User: The target is a YraN family protein: MTSPTQKAGYKAEDEAESYLISHGLTALERNVHFKTGELDLIMQDRDTLVFVEVRYRKNKRFGSPAETVTRSKQEKLIRSALLYCQKNNITSPWRIDVVAINDNPNSVAREISWIPSAVTA
The starting nanobody, with each chain numbered sequentially, is: QVQLQESGGGLVQPGGSLRLSCAASGSISNFLLMGWYRQAPGKQREQVATILKNGRTVYADSVKGRFTISRDNAKNTVYLQMNSLKPEDTAVYYCNALNEVRSGLYFMSWGQGTQVTVSS

The two are predicted to dock like this:
Amino acid sequence: MTSPTQKAGYKAEDEAESYLISHGLTALERNVHFKTGELDLIMQDRDTLVFVEVRYRKNKRFGSPAETVTRSKQEKLIRSALLYCQKNNITSPWRIDVVAINDNPNSVAREISWIPSAVTA
Amino acid sequence: QVQLQESGGGLVQPGGSLRLSCAASGSISNFLLMGWYRQAPGKQREQVATILKNGRTVYADSVKGRFTISRDNAKNTVYLQMNSLKPEDTAVYYCNALNEVRSGLYFMSWGQGTQVTVSS
């Protein structure tokens, strides 16, 4: 049985993937697990491999925006992306994007923010 | 693109030592990591040792205590000191380096490899 939190994350991942596909990316894999962490979405943007961190915030007004990723999480994402590239013999450039999905109390539609190359070293 | 050139491979008897060098064509001070992989005939390429920008090191279990990775930023060179060599260490050894080639865009560079052969 999927927990309520896990189900909300699943829905957010579906929305993020659909959003990115509508912007020209191709879906490759989801939820790839390593000891260093999990890679939510793995996509292709032309010749660049794209790892996507999907963030969900139910109430944007309280706390950090969903698009904010801690330094510790950024480091884990880079390490996990590197492991993926090693395992799959990736020879292309790659990046890590953030897709943030926020519920907006002033809107019936969920707000999606796409931050390409969001994780820097 | 950064070019990586390995050297120091060769034929050595079991129990012997070799020191591999990986010279980069440019500054290595900003690389996120550099490291060594190896590939024996008929096997997949496997991690041997990695050194991160912050100096942390990661080793494969099979080489811990025998191999030491180090970095000399002034010479743009990474080393692999290999002690107590075993026939199982026979492989082509590849140097690699991870660059952030533009903000948030990453690329892994590889050398052409150097042969290490451990036989009695």

Advisor: All structures and outcomes here are computed predictions, not measurements.

User: Does L32S cost us anything in binding to the target?

Advisor: No, predicted binding holds about level. In CDR1, L32 rests against target I78 and A121, whereas serine only grazes A121. Binder R56 gains a salt bridge to target E75, while binder Y106 loses a hydrogen bond to the target's V119 backbone. These changes may offset each other, and the parent sequence stays.

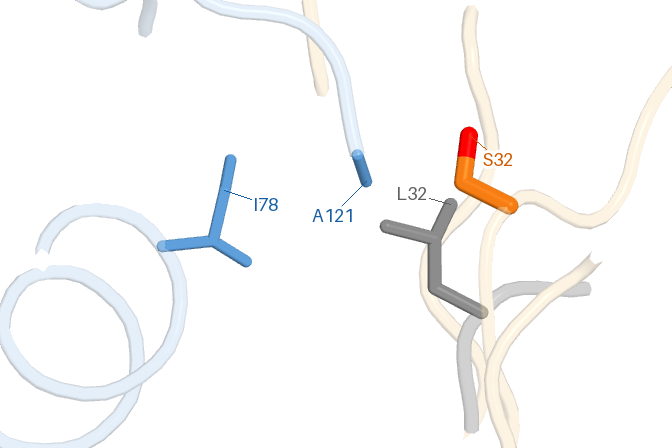
L32S beside target I78 and A121, with the old side chain gray, the new one orange and target residues blue. Throughout, dashed lines are the polar contacts of just the one model drawn; the text follows the consensus of the predictions, so the two can differ.

User: Compare E100F+G104Y+L105F with the parent sequence: which binds more tightly?

Advisor: The parent sequence, by a wide predicted margin. In its CDR3, E100 hydrogen-bonds to the target's A121 backbone, G104 lies close to the target surface, and L105 covers target P93 and W94. The mutant cannot be placed reliably. Three new rings may crowd the loop, but none can be blamed individually.

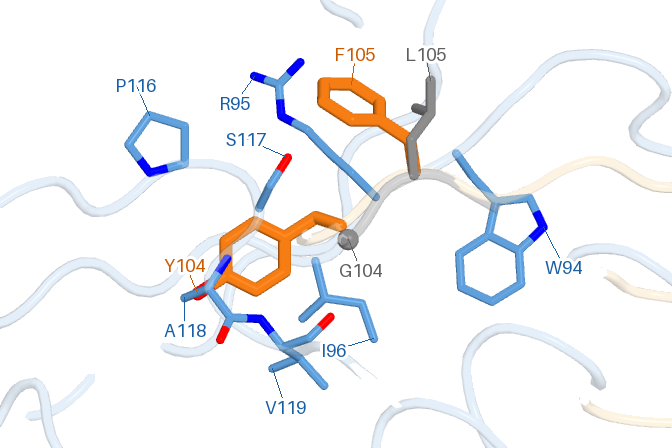
L105F and G104Y laid onto the earlier pose, near target W94, R95 and S117.

User: Could L98V+F107L weaken the interaction?

Advisor: Unlikely; it is predicted to strengthen it, and this mutant becomes the parent sequence. Both CDR3 side chains shrink but stay hydrophobic. V98 keeps target L82 and gives up W94, while L107 keeps target P93 and gives up S92. Binder R45 gains a hydrogen bond to the target's Q86 backbone, and binder M108 meets target C85. Together, the smaller residues may let the loop settle better.

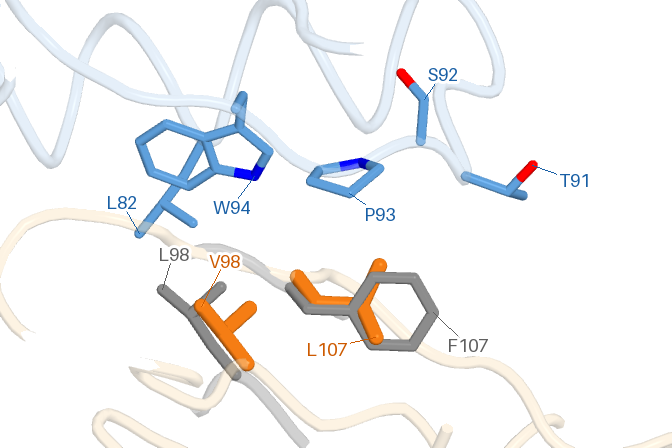
L98V+F107L near target L82, S92, P93 and W94.

User: Does L105R cost us any binding?

Advisor: Yes, a large loss is predicted. Leucine lies against target P93 and W94, and with arginine no dependable binding mode emerges. A long, charged side chain probably suits that nonpolar patch poorly.

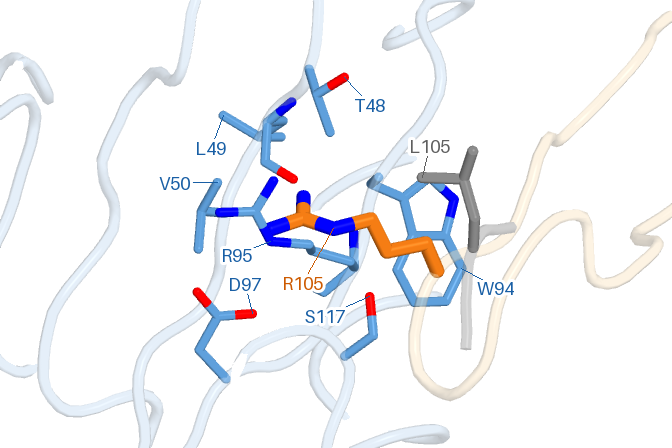
L105R laid onto the earlier pose, near target T48, W94, R95 and D97.

User: Which binds more tightly, Y106G+L107F or the parent sequence?

Advisor: The parent sequence is predicted to be far tighter. Its CDR3 residue Y106 pairs backbone to backbone with target W94, presses against W94 and A121, and hydrogen-bonds to the backbones of V119 and A121. The mutant docks differently: G106 pairs with target I112, and residue 107 leaves target P93 for F62 and E111. Since F107 is compatible with the starting pose, losing the tyrosine anchor is the likelier cause, though it is not tested alone.

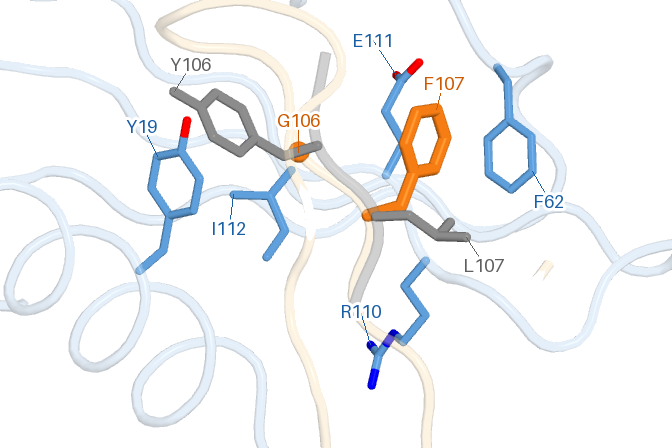
Y106G+L107F with the old binder laid onto the new pose, near target F62, E111 and I112.

User: Could G104L weaken the interaction?

Advisor: Yes, it is expected to weaken it greatly. G104 skims target W94, R95, I96, S117, V119 and T120, and the leucine mutant finds no convincing placement. Glycine may provide a close approach or a backbone turn that leucine cannot easily match.

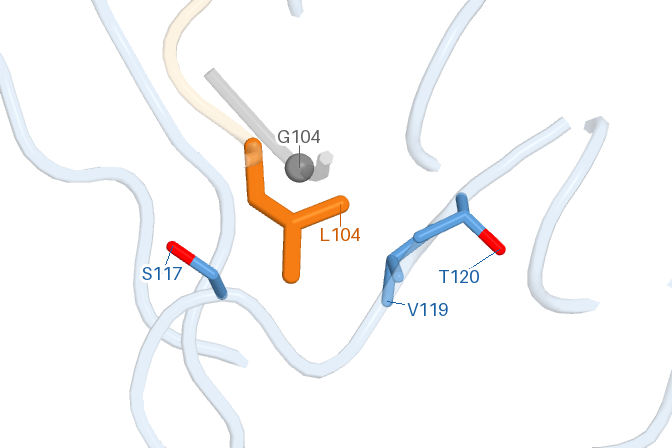
G104L near target S117, V119 and T120.

User: Does L33F cost us anything?

Advisor: Yes, predicted binding falls. In CDR1, L33 only brushes target L82, and phenylalanine makes fuller contact with it. However, binder R45 loses its hydrogen bond to the target's Q86 backbone, so the ring may gain its contact by nudging the framework out of position.

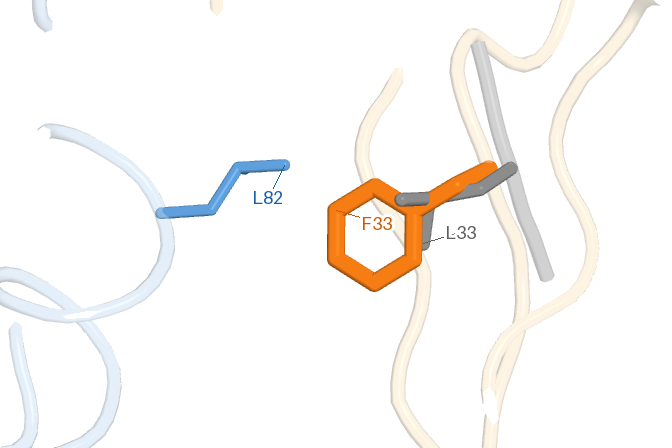
L33F beside target L82.

User: Between G104Q and the parent sequence, which binds more tightly?

Advisor: The parent sequence, by far, in the predictions. Glycine's light contacts around target S117 and V119 give way to an uncertain pose. Polar glutamine fares like leucine, suggesting a problem of size or backbone shape more than polarity.

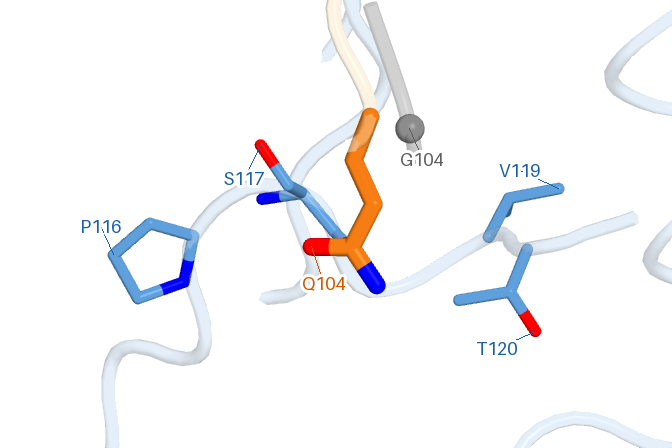
G104Q near target P116, S117, V119 and T120.

User: Could G104R weaken the interaction?

Advisor: Yes, a severe weakening is predicted. Where glycine slips alongside target S117 to T120, arginine leaves no trustworthy complex. Its charge and flexibility apparently cannot make up for its bulk.

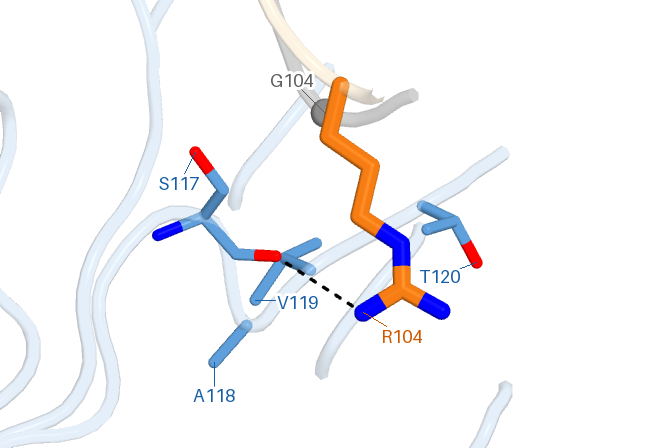
G104R near target S117, A118, V119 and T120.

User: Does M108L cost us any binding?

Advisor: Yes, modelled binding drops sharply. In CDR3, M108 contacts target C85. Leucine touches both C85 and L82, and binder L33 also closes onto target L82. These added contacts do not explain the loss, though a branched side chain may fit less comfortably than flexible methionine.

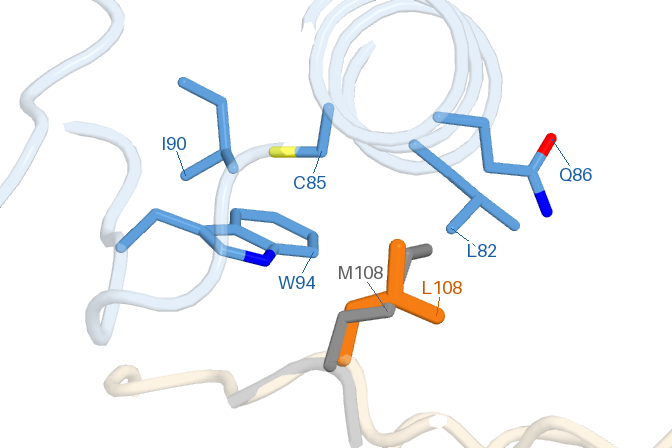
M108L near target L82, C85 and W94.

User: Compare N30S+L32S+L105S with the parent sequence: which binds more tightly?

Advisor: The mutant is predicted to, and it becomes the parent sequence. In CDR1, residue 30 has no lasting target contact either way, and residue 32 stays against target A121. In CDR3, S105 trades leucine's packing on target P93 and W94 for glancing contact with T48, W94, R95 and S117.

Elsewhere, binder L33 meets target L82, binder Q47 meets target L83, and binder R56 forms a salt bridge with target E75. Binder V98 leaves target L82, and the hydrogen bonds from binder R45 and Y106 to target Q86 and V119, respectively, disappear. The interface seems to resettle, and no single serine can take the credit.

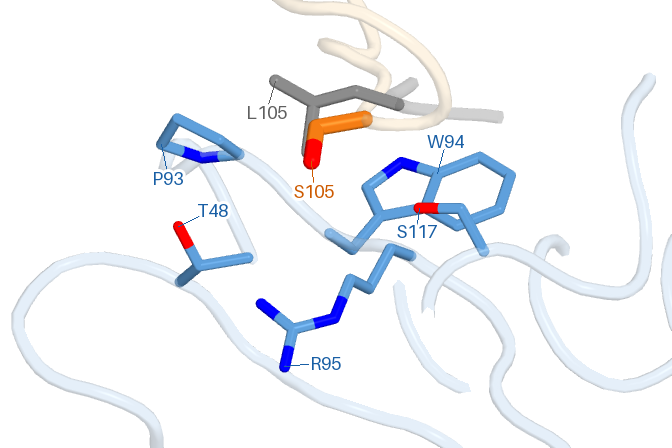
L105S near target T48, P93, W94, R95 and S117.

User: Could N54D+V98L+S105Y weaken the interaction?

Advisor: Yes, it is expected to weaken it badly. In the parent sequence, CDR2 residue N54 makes no consistent contact, V98 leans on target W94, and S105 sits lightly by target T48 and R95. The mutant has no reliable pose. Bulk at 105 is a plausible cause given L105R, but the other substitutions may contribute.

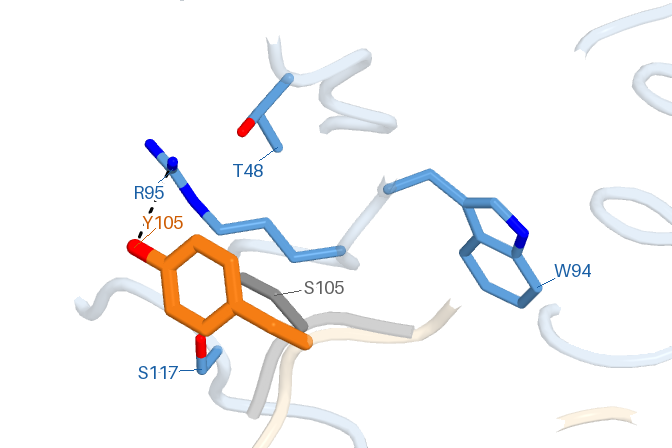
S105Y near target T48, W94, R95 and S117.

User: Does M108W cost us anything?

Advisor: Yes, the predicted cost is large. Methionine now contacts target L82, and tryptophan adds C85 and W94. In the framework, Y37 shifts from target Q86 to L83, and Q47 from target L83 to R79. The contacts alone do not account for the loss, but a rigid ring may be hard to accommodate against this target helix.

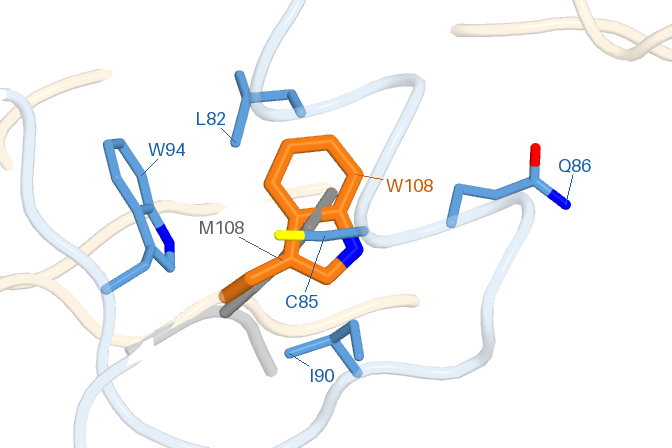
M108W near target L82, C85 and W94.

User: Which binds more tightly, G104F+S105T or the parent sequence?

Advisor: The parent sequence is predicted to. F104 keeps glycine's backbone hydrogen bond to target S117 and adds packing against S117 and T120, while T105 reaches target P93. Binder Q47 gains hydrogen bonds to target R79, but binder Y106 loses contact with target T120. A side chain at 104 can therefore fit in this setting, perhaps at the tyrosine's expense, though the two substitutions are not separated.

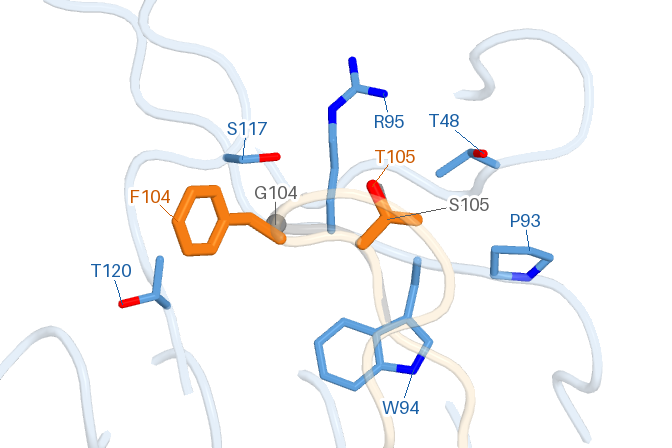
G104F+S105T near target P93, S117 and T120.

User: Could R56T weaken the interaction?

Advisor: Unlikely; predicted binding stays similar. In CDR2, R56 lies against target E75 and forms a salt bridge, whereas threonine hardly reaches it. The charge pair seems to add little, perhaps because water competes for it. The parent sequence keeps R56.

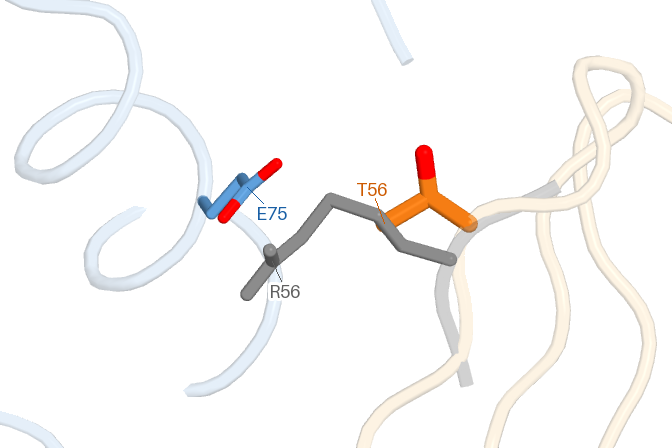
R56T beside target E75.

User: Does V58T+L107R cost us any binding?

Advisor: Yes, a loss is predicted. CDR2 residue 58 contacts target R79 either way. R107 keeps target P93 and hydrogen-bonds to the T91 backbone, but loses leucine's contact with S92. Both substitutions put polar groups in place of hydrophobic ones, and the new bond may not repay the cost of shedding water.

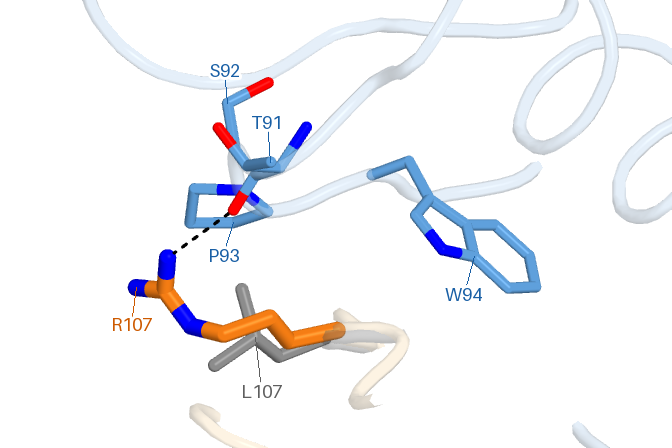
L107R near target T91, S92, P93 and W94.

User: Compare L107S with the parent sequence: which binds more tightly?

Advisor: The parent sequence, according to the predictions. Leucine covers target S92 and P93, while serine merely grazes T91 and W94. Binder Y37 also loses target Q86. This single substitution suggests that 107 needs enough nonpolar surface to cover the proline.

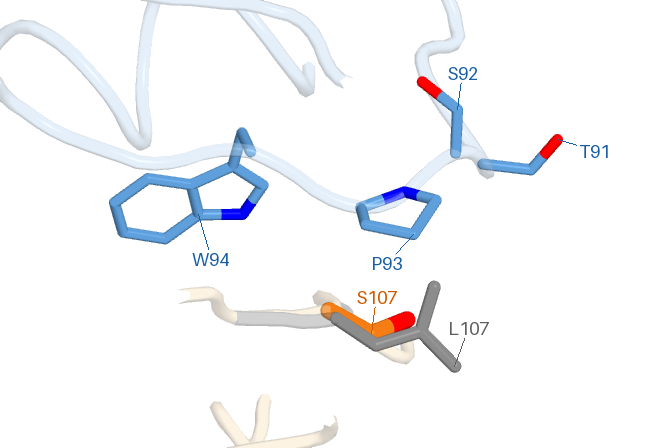
L107S near target T91, S92, P93 and W94.

User: Could M108A weaken the interaction?

Advisor: Unlikely; it is expected to strengthen it, and the substitution is kept. Methionine presses on target L82, whereas alanine only brushes L82, C85 and W94. Framework Y37 and R45 now meet target L83, and Q47 moves from target L83 to R79. Binder L33 loses target L82, and Y37 loses target Q86. Less bulk may let the helix sit more comfortably against the framework. Y37 and Q47 shift similarly with M108W, so those moves alone cannot explain the gain.

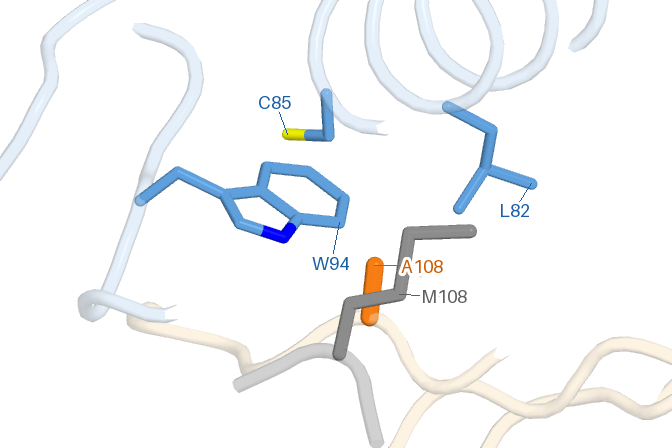
M108A near target L82, C85 and W94.

User: Which design is best overall?

Advisor: The one carrying N30S+L32S+L98V+L105S+F107L+M108A, which is predicted to bind far better than the start, with a confidently modelled interface. Its sequence is: QVQLQESGGGLVQPGGSLRLSCAASGSISSFSLMGWYRQAPGKQREQVATILKNGRTVYADSVKGRFTISRDNAKNTVYLQMNSLKPEDTAVYYCNAVNEVRSGSYLASWGQGTQVTVSS

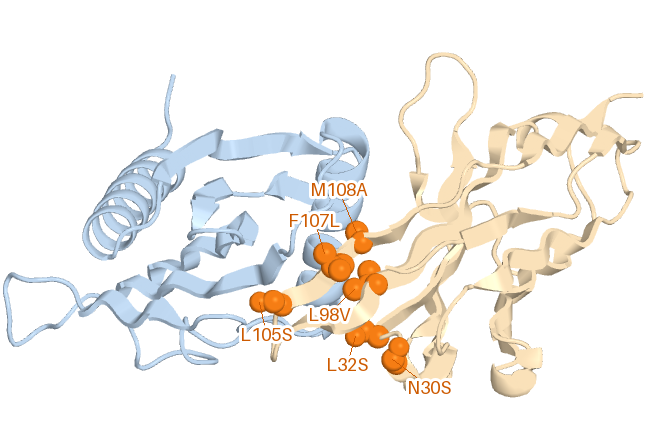
The final complex, with the target pale blue, the binder pale orange and side chains that differ from the start as orange spheres.

User: What does this target want from a binder?

Advisor: The predictions favor a CDR3 built around Y106, which pairs with the backbone of target W94 and lies against W94, T120 and A121. Beside it, they favor a medium hydrophobic residue, L107, over target S92 and P93. Binder V101 and R102 also touch that proline, and R102 forms a salt bridge with target D47, though neither position is varied.

Around this core, small residues are preferred: glycine at 104, alanine at 108 and, on the evidence of combined substitutions, serine at 105 and valine at 98. Framework Y37, R45, Q47 and W110 cover the target helix from R79 to Q86, while the salt bridge from binder R56 appears dispensable.

The predictions argue against bulky residues at 104 and 105, leucine or tryptophan at 108, phenylalanine at 33, polar residues at 107 and, probably, removal of the ring at 106. On this surface, extra contacts from a larger side chain often come with weaker predicted binding.